Side-chain replacements in a minibinder directed at a Bacillaceae histidine kinase

The target, a histidine kinase from Bacillaceae (possibly a single domain of it): MDRWVHQMKTPLSVLELMTEDVDEPEAASMKEELERLRHGLSMVLYTARLRSMAEDIHVSATELLPLIHAVNKEHRRYYIRHHVYPKVITDDEKVVVMTDEKWLVFILTQLLLNAVKYSSGKSDVIHIQVTSTINGVTLTIKDFGVGIPIADQKRIFDKFFTGENGRRFRESTGMGLYLTKEMSEKLHHQIEVSSVLGEGTKITLHFTTTQNLTPM

The starting binder, of 71 residues: HLSPEERKRLLLRIARKAAAAQLDQVLEEYPNDIAFAEALVEETAKFLKFQFGEPDPEFAAYLRRKVRDAQ

Predicted starting complex, target first:
């Protein structure tokens, strides 16, 4: 998969070199803050590119299942670390959508990593469901994790919003779902959330017309 | 052992250095894409203000100067 901006990210190891003169317990506690910083700067890079990008969107016919499997393969270590595993459910193995593959990979990654993170310690499975109908295709990522408090649900796509779950898990910069929403809109994929606190969260992408996307 | 204020200052210094390096890479890899570089400066300033609680207009000006000088 082509992740052209991925190569510009500062590695965590570079940031850690800047803490060599602090004692070991302090340095260890800073690793989480440095990882949050690294992740935030990466998201800033993606946000800036999204803002500048009319010419960087290249829509093509894309097979969803191979793309989903590639994303799952890329994040296998993350699934193992959290003991949460994706199950792919589809009624059609050869579903095609009109999208930009690299940006859809970004969207899927953000949704899957969140689903895994908020399932960790509560559930060992997430479902990735692809459904094809006469009116279009839906891709649903359903977890059985902690769910989203009602007070937070209207804001999960806001820039920098972390909510109660983000504060509890301490790994969110509040930018991943914001970028997911913004990029889905530029690709003309409708995104929606359904969640019940204590039961889990379902996020659905609608590819409302697989053959009728506006050319970019 | 660092006080909370010393820890915040260290993290901010690291953040500034990493942000400047990221902008340098964009300017090198995309030398004709001024909109990308300018968006990066703006979004960096927003993120640092959010993360550390206060604006840093001198650092923002420094980043904007890097963009101008690369043209």
């Amino acid at each position: 998969m082509d992740r052209w901006v991925h190569q510009m990210k500062t590695p965590l190891s570079v940031l850690e070199l800047m803490t060599e003169d602090v004692d070991e317990p302090e340095a260890a506690s800073m690793k989480e803050e440095l990882e949050r910083l690294r992740h935030g700067l990466s998201m800033v890079l993606y946000t800036a590119r999204l803002r500048s990008m009319a010419e960087d969107i290249h829509v093509s016919a894309t097979e969803l299942l191979p793309l989903i499997h590639a994303v799952n393969k890329e994040h296998r270590r993350y699934y193992i670390r959290h003991h949460v595993y994706p199950k792919v459910i589809t009624d059609d193995e050869k579903v095609v959508v009109m999208t930009d593959e690299k940006w859809l990979v970004f969207i899927l990654t953000q949704l899957l990593l969140n689903a895994v993170k908020y399932s960790s310690g509560k559930s060992d499975v997430i479902h990735i469901q692809v459904t094809s109908t006469i009116n279009g295709v839906t891709l649903t990522i359903k977890d059985f994790g902690v769910g989203i408090p009602i007070a937070d649900q209207k804001r999960i796509f806001d820039k920098f919003f972390t909510g109660e779950n983000g504060r509890r898990f301490r790994e969110s910069t509040g930018m991943g779902l914001y970028l997911t929403k913004e990029m889905s809109e530029k690709l003309h994929h409708q995104i929606e959330v359904s969640s019940v606190l204590g039961e889990g969260t379902k996020i659905t992408l609608h590819f409302t017309t697989t053959q009728n996307l506006t050319p970019m | 052992h660092l006080s909370p204020e010393e820890r915040k200052r260290l993290l901010l210094r690291i953040a500034r250095k990493a942000a400047a390096a990221q902008l340098d890479q964009v300017l090198e890899e995309y030398p004709n894409d001024i909109a990308f570089a300018e968006a990066l400066v703006e979004e960096t300033a927003k993120f640092l203000k959010f993360q550390f609680g206060e604006p840093d207009p001198e650092f923002a000006a420094y980043l904007r100067r890097k963009v101008r000088d690369a043209q």

The site was largely helical. The binder's first helix lay against the target's nonpolar L15, M18, M30, L34 and L37, with binder R7 pairing with target E26 and E33. Its second helix ran along target L41, V44, L45 and A48, beside the basic R49, R51 and K159 and the aromatic F160. All structures, and the effect of every sequence change, were inferred by computation and not measured. Each variant was made from, and compared with, the best design so far, called the incumbent.

1. Replacement I14L altered a first-helix residue that lay against target L15, M18 and L34. The predicted result was essentially no change in affinity. Leucine kept only M18, while binder Q51 and F52 gained contact with target L37. A nonpolar isomer seemed tolerable here, but the starting design remained the incumbent.

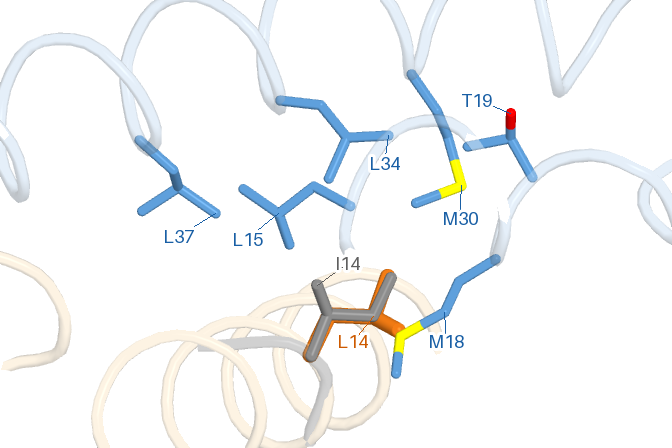
Replacement I14L near target L15, M18, M30, L34 and L37, with the old side chain gray, the new one orange and target residues blue. Throughout, dashed lines are the polar contacts of just the one model drawn; the text goes by what most predictions agree on, which may be fewer bonds.

2. E42R and T44R were made together in the second helix, where E42 formed a salt bridge with target R51 and T44 grazed target V44. The pair was predicted to make the binder far inferior to the incumbent. The complex could not be modelled with confidence, so the new contacts were unknown. Repulsion from target R51 or crowding at position 44 could have been responsible.

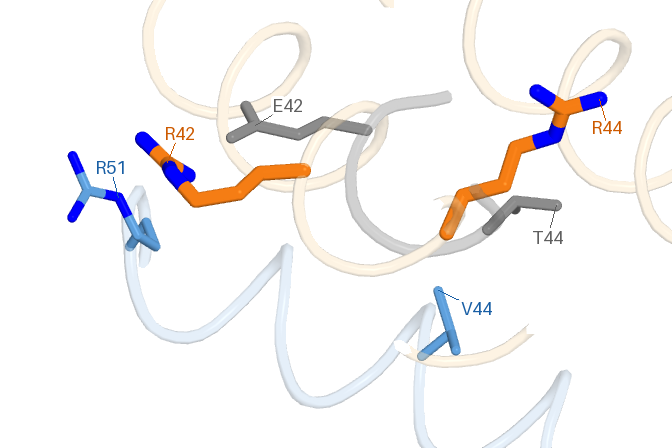
Replacements E42R and T44R with target V44 and R51.

3. A35E and K46E added acids to the second helix. A35 had only brushed target S52, and K46 had sat near the like charge of target R51. The modelled hold on the target was stronger, and both replacements were carried forward. E35 remained marginal, whereas E46 formed a salt bridge with target K159 and lay against F160. Exchanging repulsion for attraction probably explained the gain, although neither replacement was tested alone.

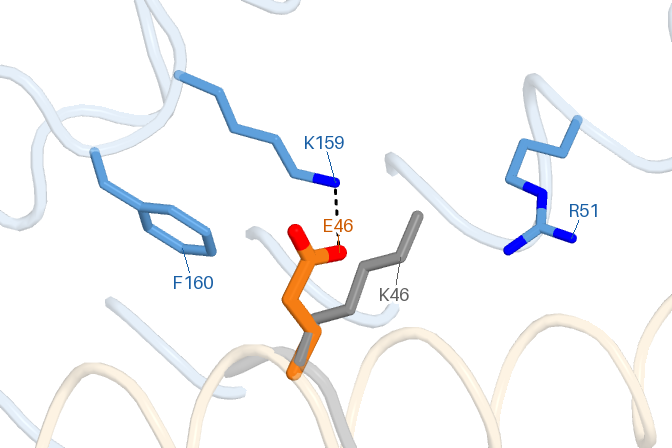
Replacement K46E with target R51, K159 and F160.

4. Q22M removed a first-helix amide that hydrogen-bonded to the backbone of target L41 and touched L45. Predicted recognition of the target was about the same. Methionine rested against L41 and binder I14 reached target V22, while binder L2 lost target E26 and R7 lost a hydrogen bond to target S29. New nonpolar contact may have offset the losses, and Q22 was retained.

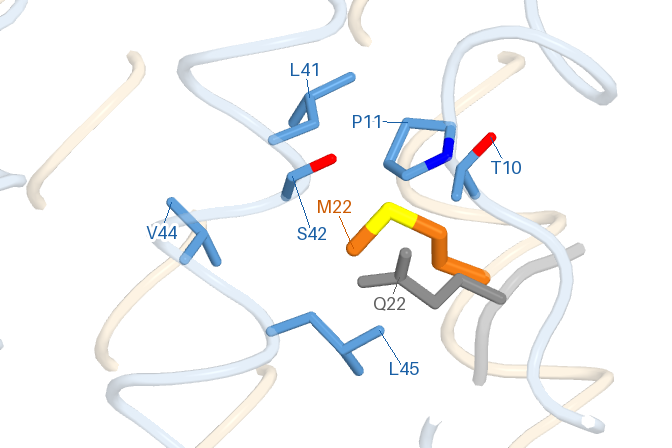
Replacement Q22M among target P11, L41, S42, V44 and L45.

5. E43M replaced a second-helix glutamate that lay along target T47, A48 and R51 and formed salt bridges with R51 and K159. This was predicted to worsen binding. Methionine still touched T47 and A48, and binder F47 gained target F160, but the salt bridges were gone. A neutral chain of similar length apparently could not stand in for the carboxylate.

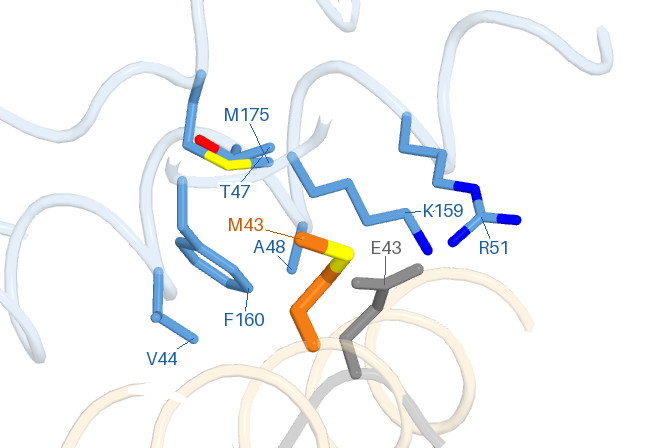
Replacement E43M among target T47, A48, R51, K159 and F160.

6. A18Y enlarged a first-helix alanine touching target M18, and E43D shortened the glutamate that bridged target R51 and K159. The variant was a weaker predicted binder than the incumbent. Tyrosine reached target M8, R38 and L41, while aspartate kept the salt bridges but lost the close fit along T47, A48 and R51. Binder A15 also lost target L37. Either the shorter acid or displacement of the first helix by tyrosine could have caused the decline.

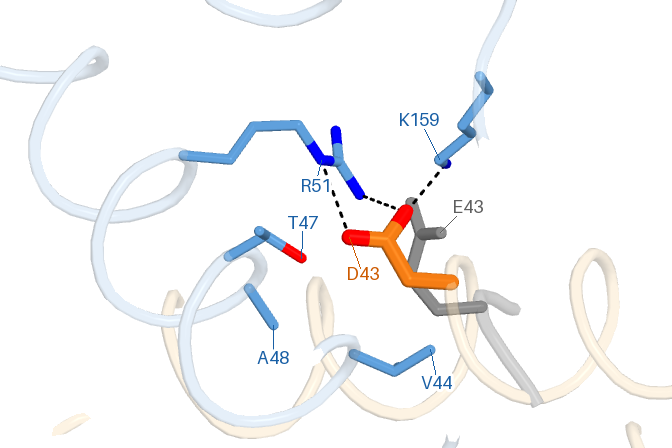
Replacement E43D with target V44, T47, A48, R51 and K159.

7. Q25F put an aromatic ring in place of a first-helix glutamine resting on target M8. The computed affinity showed no real change, and the replacement was set aside. Phenylalanine touched target Q7 instead, and binder R7 lost its hydrogen bond to the backbone of target S29. The ring seemed to find no pocket that rewarded its size.

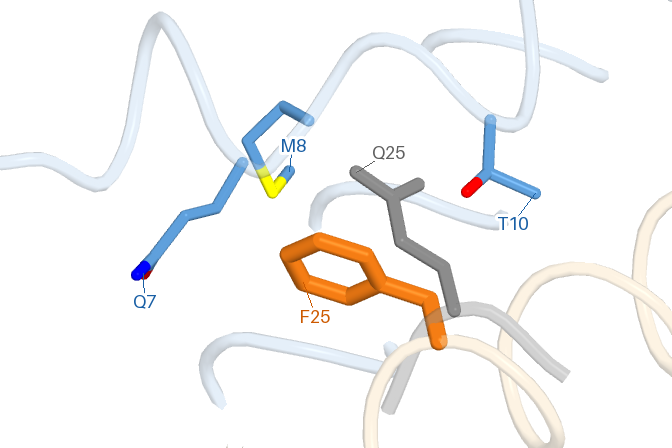
Replacement Q25F beside target Q7, M8 and T10.

8. L11Y changed a first-helix leucine that contacted target M30, E33 and L37 in the incumbent. The prediction put the variant on par with that design. Tyrosine kept M30 and E33 but not L37, and binder R7 lost its salt bridge with E33. Binder A21 and F47 gained target P11 and F160, respectively, which may have compensated. L11 was kept.

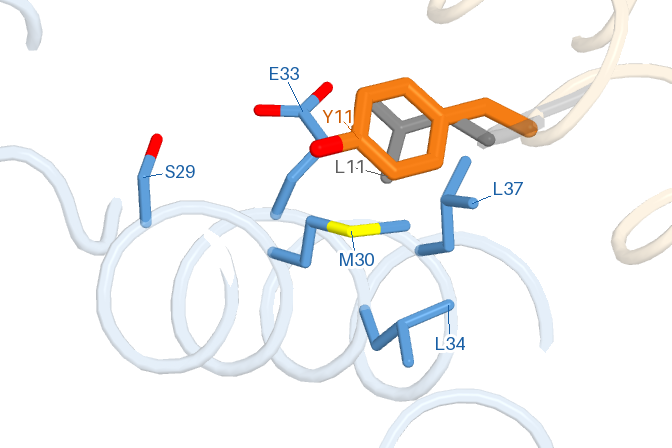
Replacement L11Y among target S29, M30, E33, L34 and L37.

9. Q51N shortened a second-helix glutamine that had only slight contact with target L37. The predicted hold on the target was about unchanged. Asparagine made no lasting contact, although binder I14 gained L37. The glutamine had presumably contributed little that could be lost, and the incumbent stood.

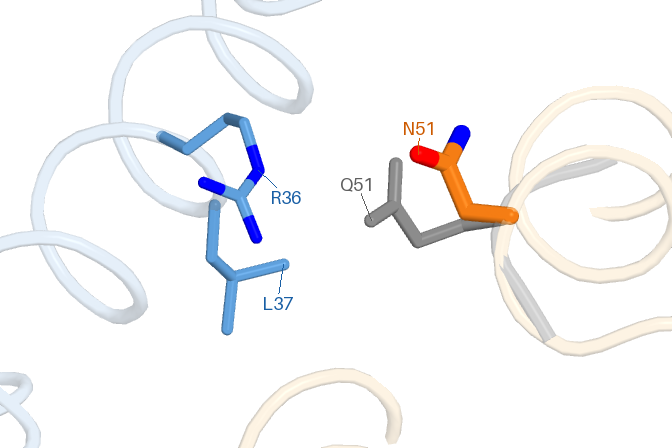
Replacement Q51N near target R36 and L37.

10. I14M and A39M placed a methionine in each helix. I14 had touched target M18 and L34, and A39 had touched target A48 and R51. Modelled recognition was poorer. M14 kept only L34, while M39 kept alanine's partners and added target S52. Loss of the M18 contact, which leucine had preserved, or excess bulk at position 39 might have been the cause.

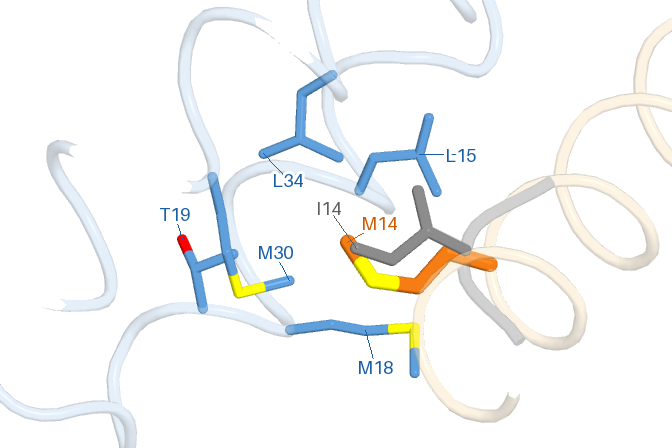
Replacement I14M among target L15, M18, T19, M30 and L34.

11. E46K and F52I changed the second helix, where E46 paired with target K159 and touched F160, and F52 lay against target L37. Together they were expected to worsen binding. The restored lysine sat near the like charges of target R51 and K159, and isoleucine made no persistent contact. This agreed with a preference for an acid at position 46, although losing the phenylalanine could also have mattered.

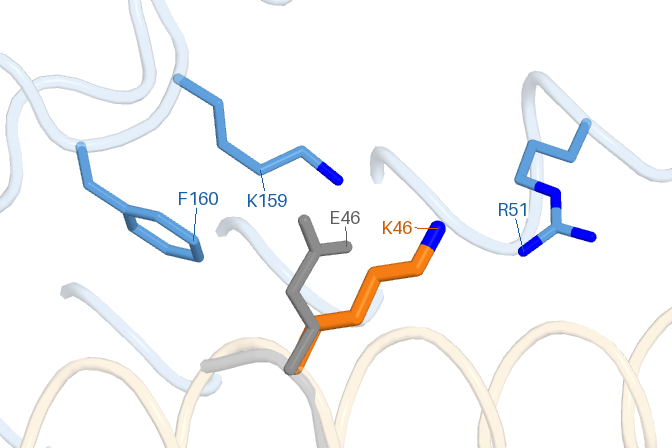
Replacement E46K with target R51, K159 and F160.

12. A15Y and A19G replaced first-helix alanines, A15 resting on target L37 and A19 just reaching target L41. The variant was predicted to be a much weaker binder than the incumbent. No reliable binding arrangement emerged, so contacts could not explain the result. Tyrosine may have been too large for the gap between the helices of the two proteins, and glycine tends to destabilize a helix.

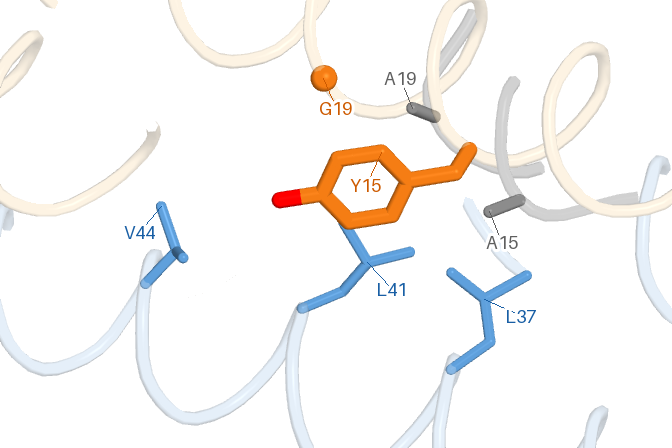
Replacements A15Y and A19G near target L37, L41 and V44.

13. E43L substituted a branched hydrocarbon for the glutamate that paired with target R51 and K159. The prediction was a loss in affinity. Leucine touched target T47, A48 and K159 but could form no salt bridge. As with methionine, nonpolar contact seemed an inadequate substitute for charge pairing.

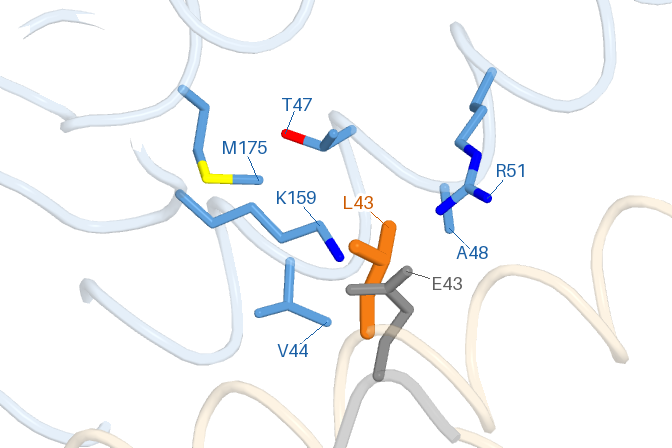
Replacement E43L among target V44, T47, A48, R51 and K159.

14. A39W and E43T altered neighbouring turns of the second helix, where both old residues touched target A48 and R51, and E43 also reached T47 and K159. The variant was computed to be inferior to the incumbent in binding. Tryptophan gained no partners beyond those of alanine, and threonine touched only target V44. The missing salt bridges offered a sufficient explanation, so the tryptophan's own effect remained uncertain.

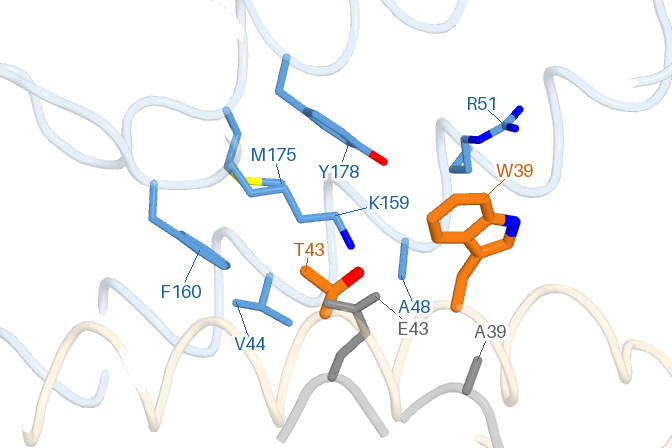
Replacements A39W and E43T among target V44, A48, R51, K159 and F160.

15. V26T introduced a hydroxyl into a first-helix residue that touched target M8. The modelled hold on the target was much the same, and the replacement was not kept. Threonine lost M8 and only skimmed target L45, suggesting that the M8 contact carried little weight.

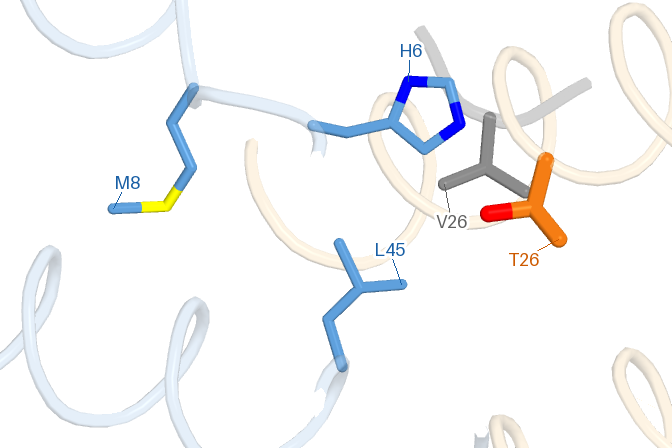
Replacement V26T near target H6, M8 and L45.

16. F36L reduced a second-helix side chain that lay against target L45, A48 and R49. Predicted recognition was better, and the variant became the incumbent. Leucine kept A48 and R49 but not L45, and binder E43 also lost A48. The contacts did not explain the gain, although a smaller side chain may have let the helices sit together more easily.

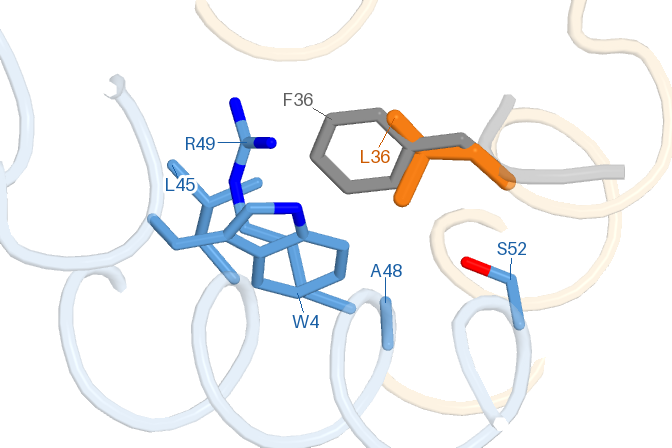
Replacement F36L among target W4, L45, A48, R49 and S52.

17. E29N and E43K removed glutamates from both helices. E29 had no stable target contact, whereas E43 touched target T47 and bridged R51 and K159. The combination was predicted to worsen binding greatly. N29 remained out of contact, K43 kept T47 but faced the like charge of K159, and binder A39 lost R51. Charge reversal at position 43 was the likely main cause, although it was not isolated.

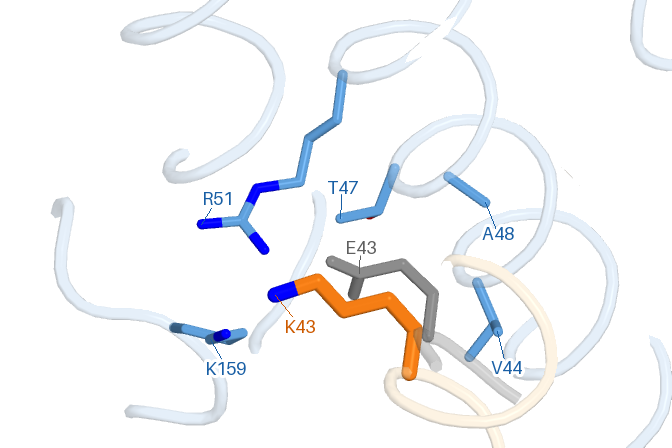
Replacement E43K with target V44, T47, A48, R51 and K159.

18. Q51M replaced a glutamine that, in the incumbent, only grazed target S172. The variant was a stronger predicted binder and became the incumbent. Methionine settled against target L37. Since the shorter, polar asparagine had changed little, the gain probably came from a nonpolar chain long enough to reach that leucine.

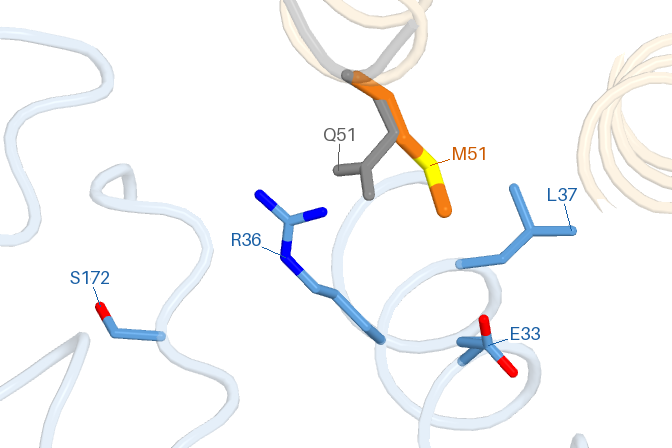
Replacement Q51M near target E33, R36, L37 and S172.

The best design overall carried A35E, F36L, K46E and Q51M. It had a confidently modelled interface and was predicted to bind far better than the starting design.

Its sequence was: HLSPEERKRLLLRIARKAAAAQLDQVLEEYPNDIELAEALVEETAEFLKFMFGEPDPEFAAYLRRKVRDAQ

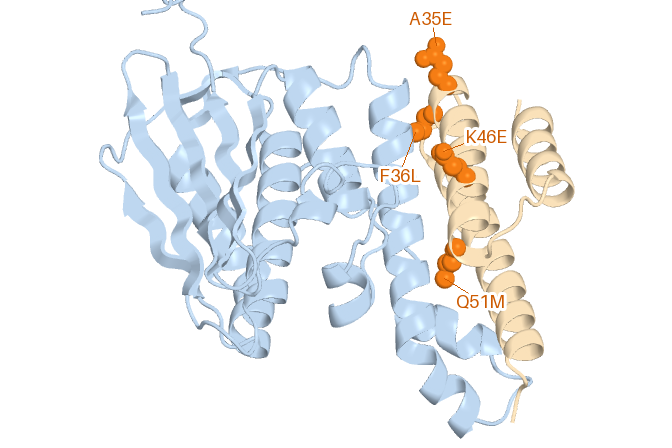
The whole final complex, with the target pale blue, the binder pale orange and the side chains that differed from the start as orange spheres.

The predictions favored acids on the binder's second helix, facing target R51 and K159. Glutamate at position 43 had the clearest support, since every variant that replaced it fared worse, including the single replacements by methionine and leucine. Glutamates at 42 and 46 also appeared to suit this basic patch, although they were changed only alongside other residues.

Along the target's nonpolar stripe, the predictions favored leucine over phenylalanine at binder position 36 and methionine at 51, against target L37. Binder I14, L40, F47 and F50 supplied further nonpolar contact, and R7 paired with target E26 and E33, but of these only I14 was varied. The single replacements tried at 11, 14, 22, 25 and 26 made little difference. The changes to avoid were neutral side chains at 43 and positive charge facing target R51 and K159. On the less certain evidence of paired replacements, the predictions also favored leaving the small binder residues at 15, 18, 19, 39 and 44 as they were.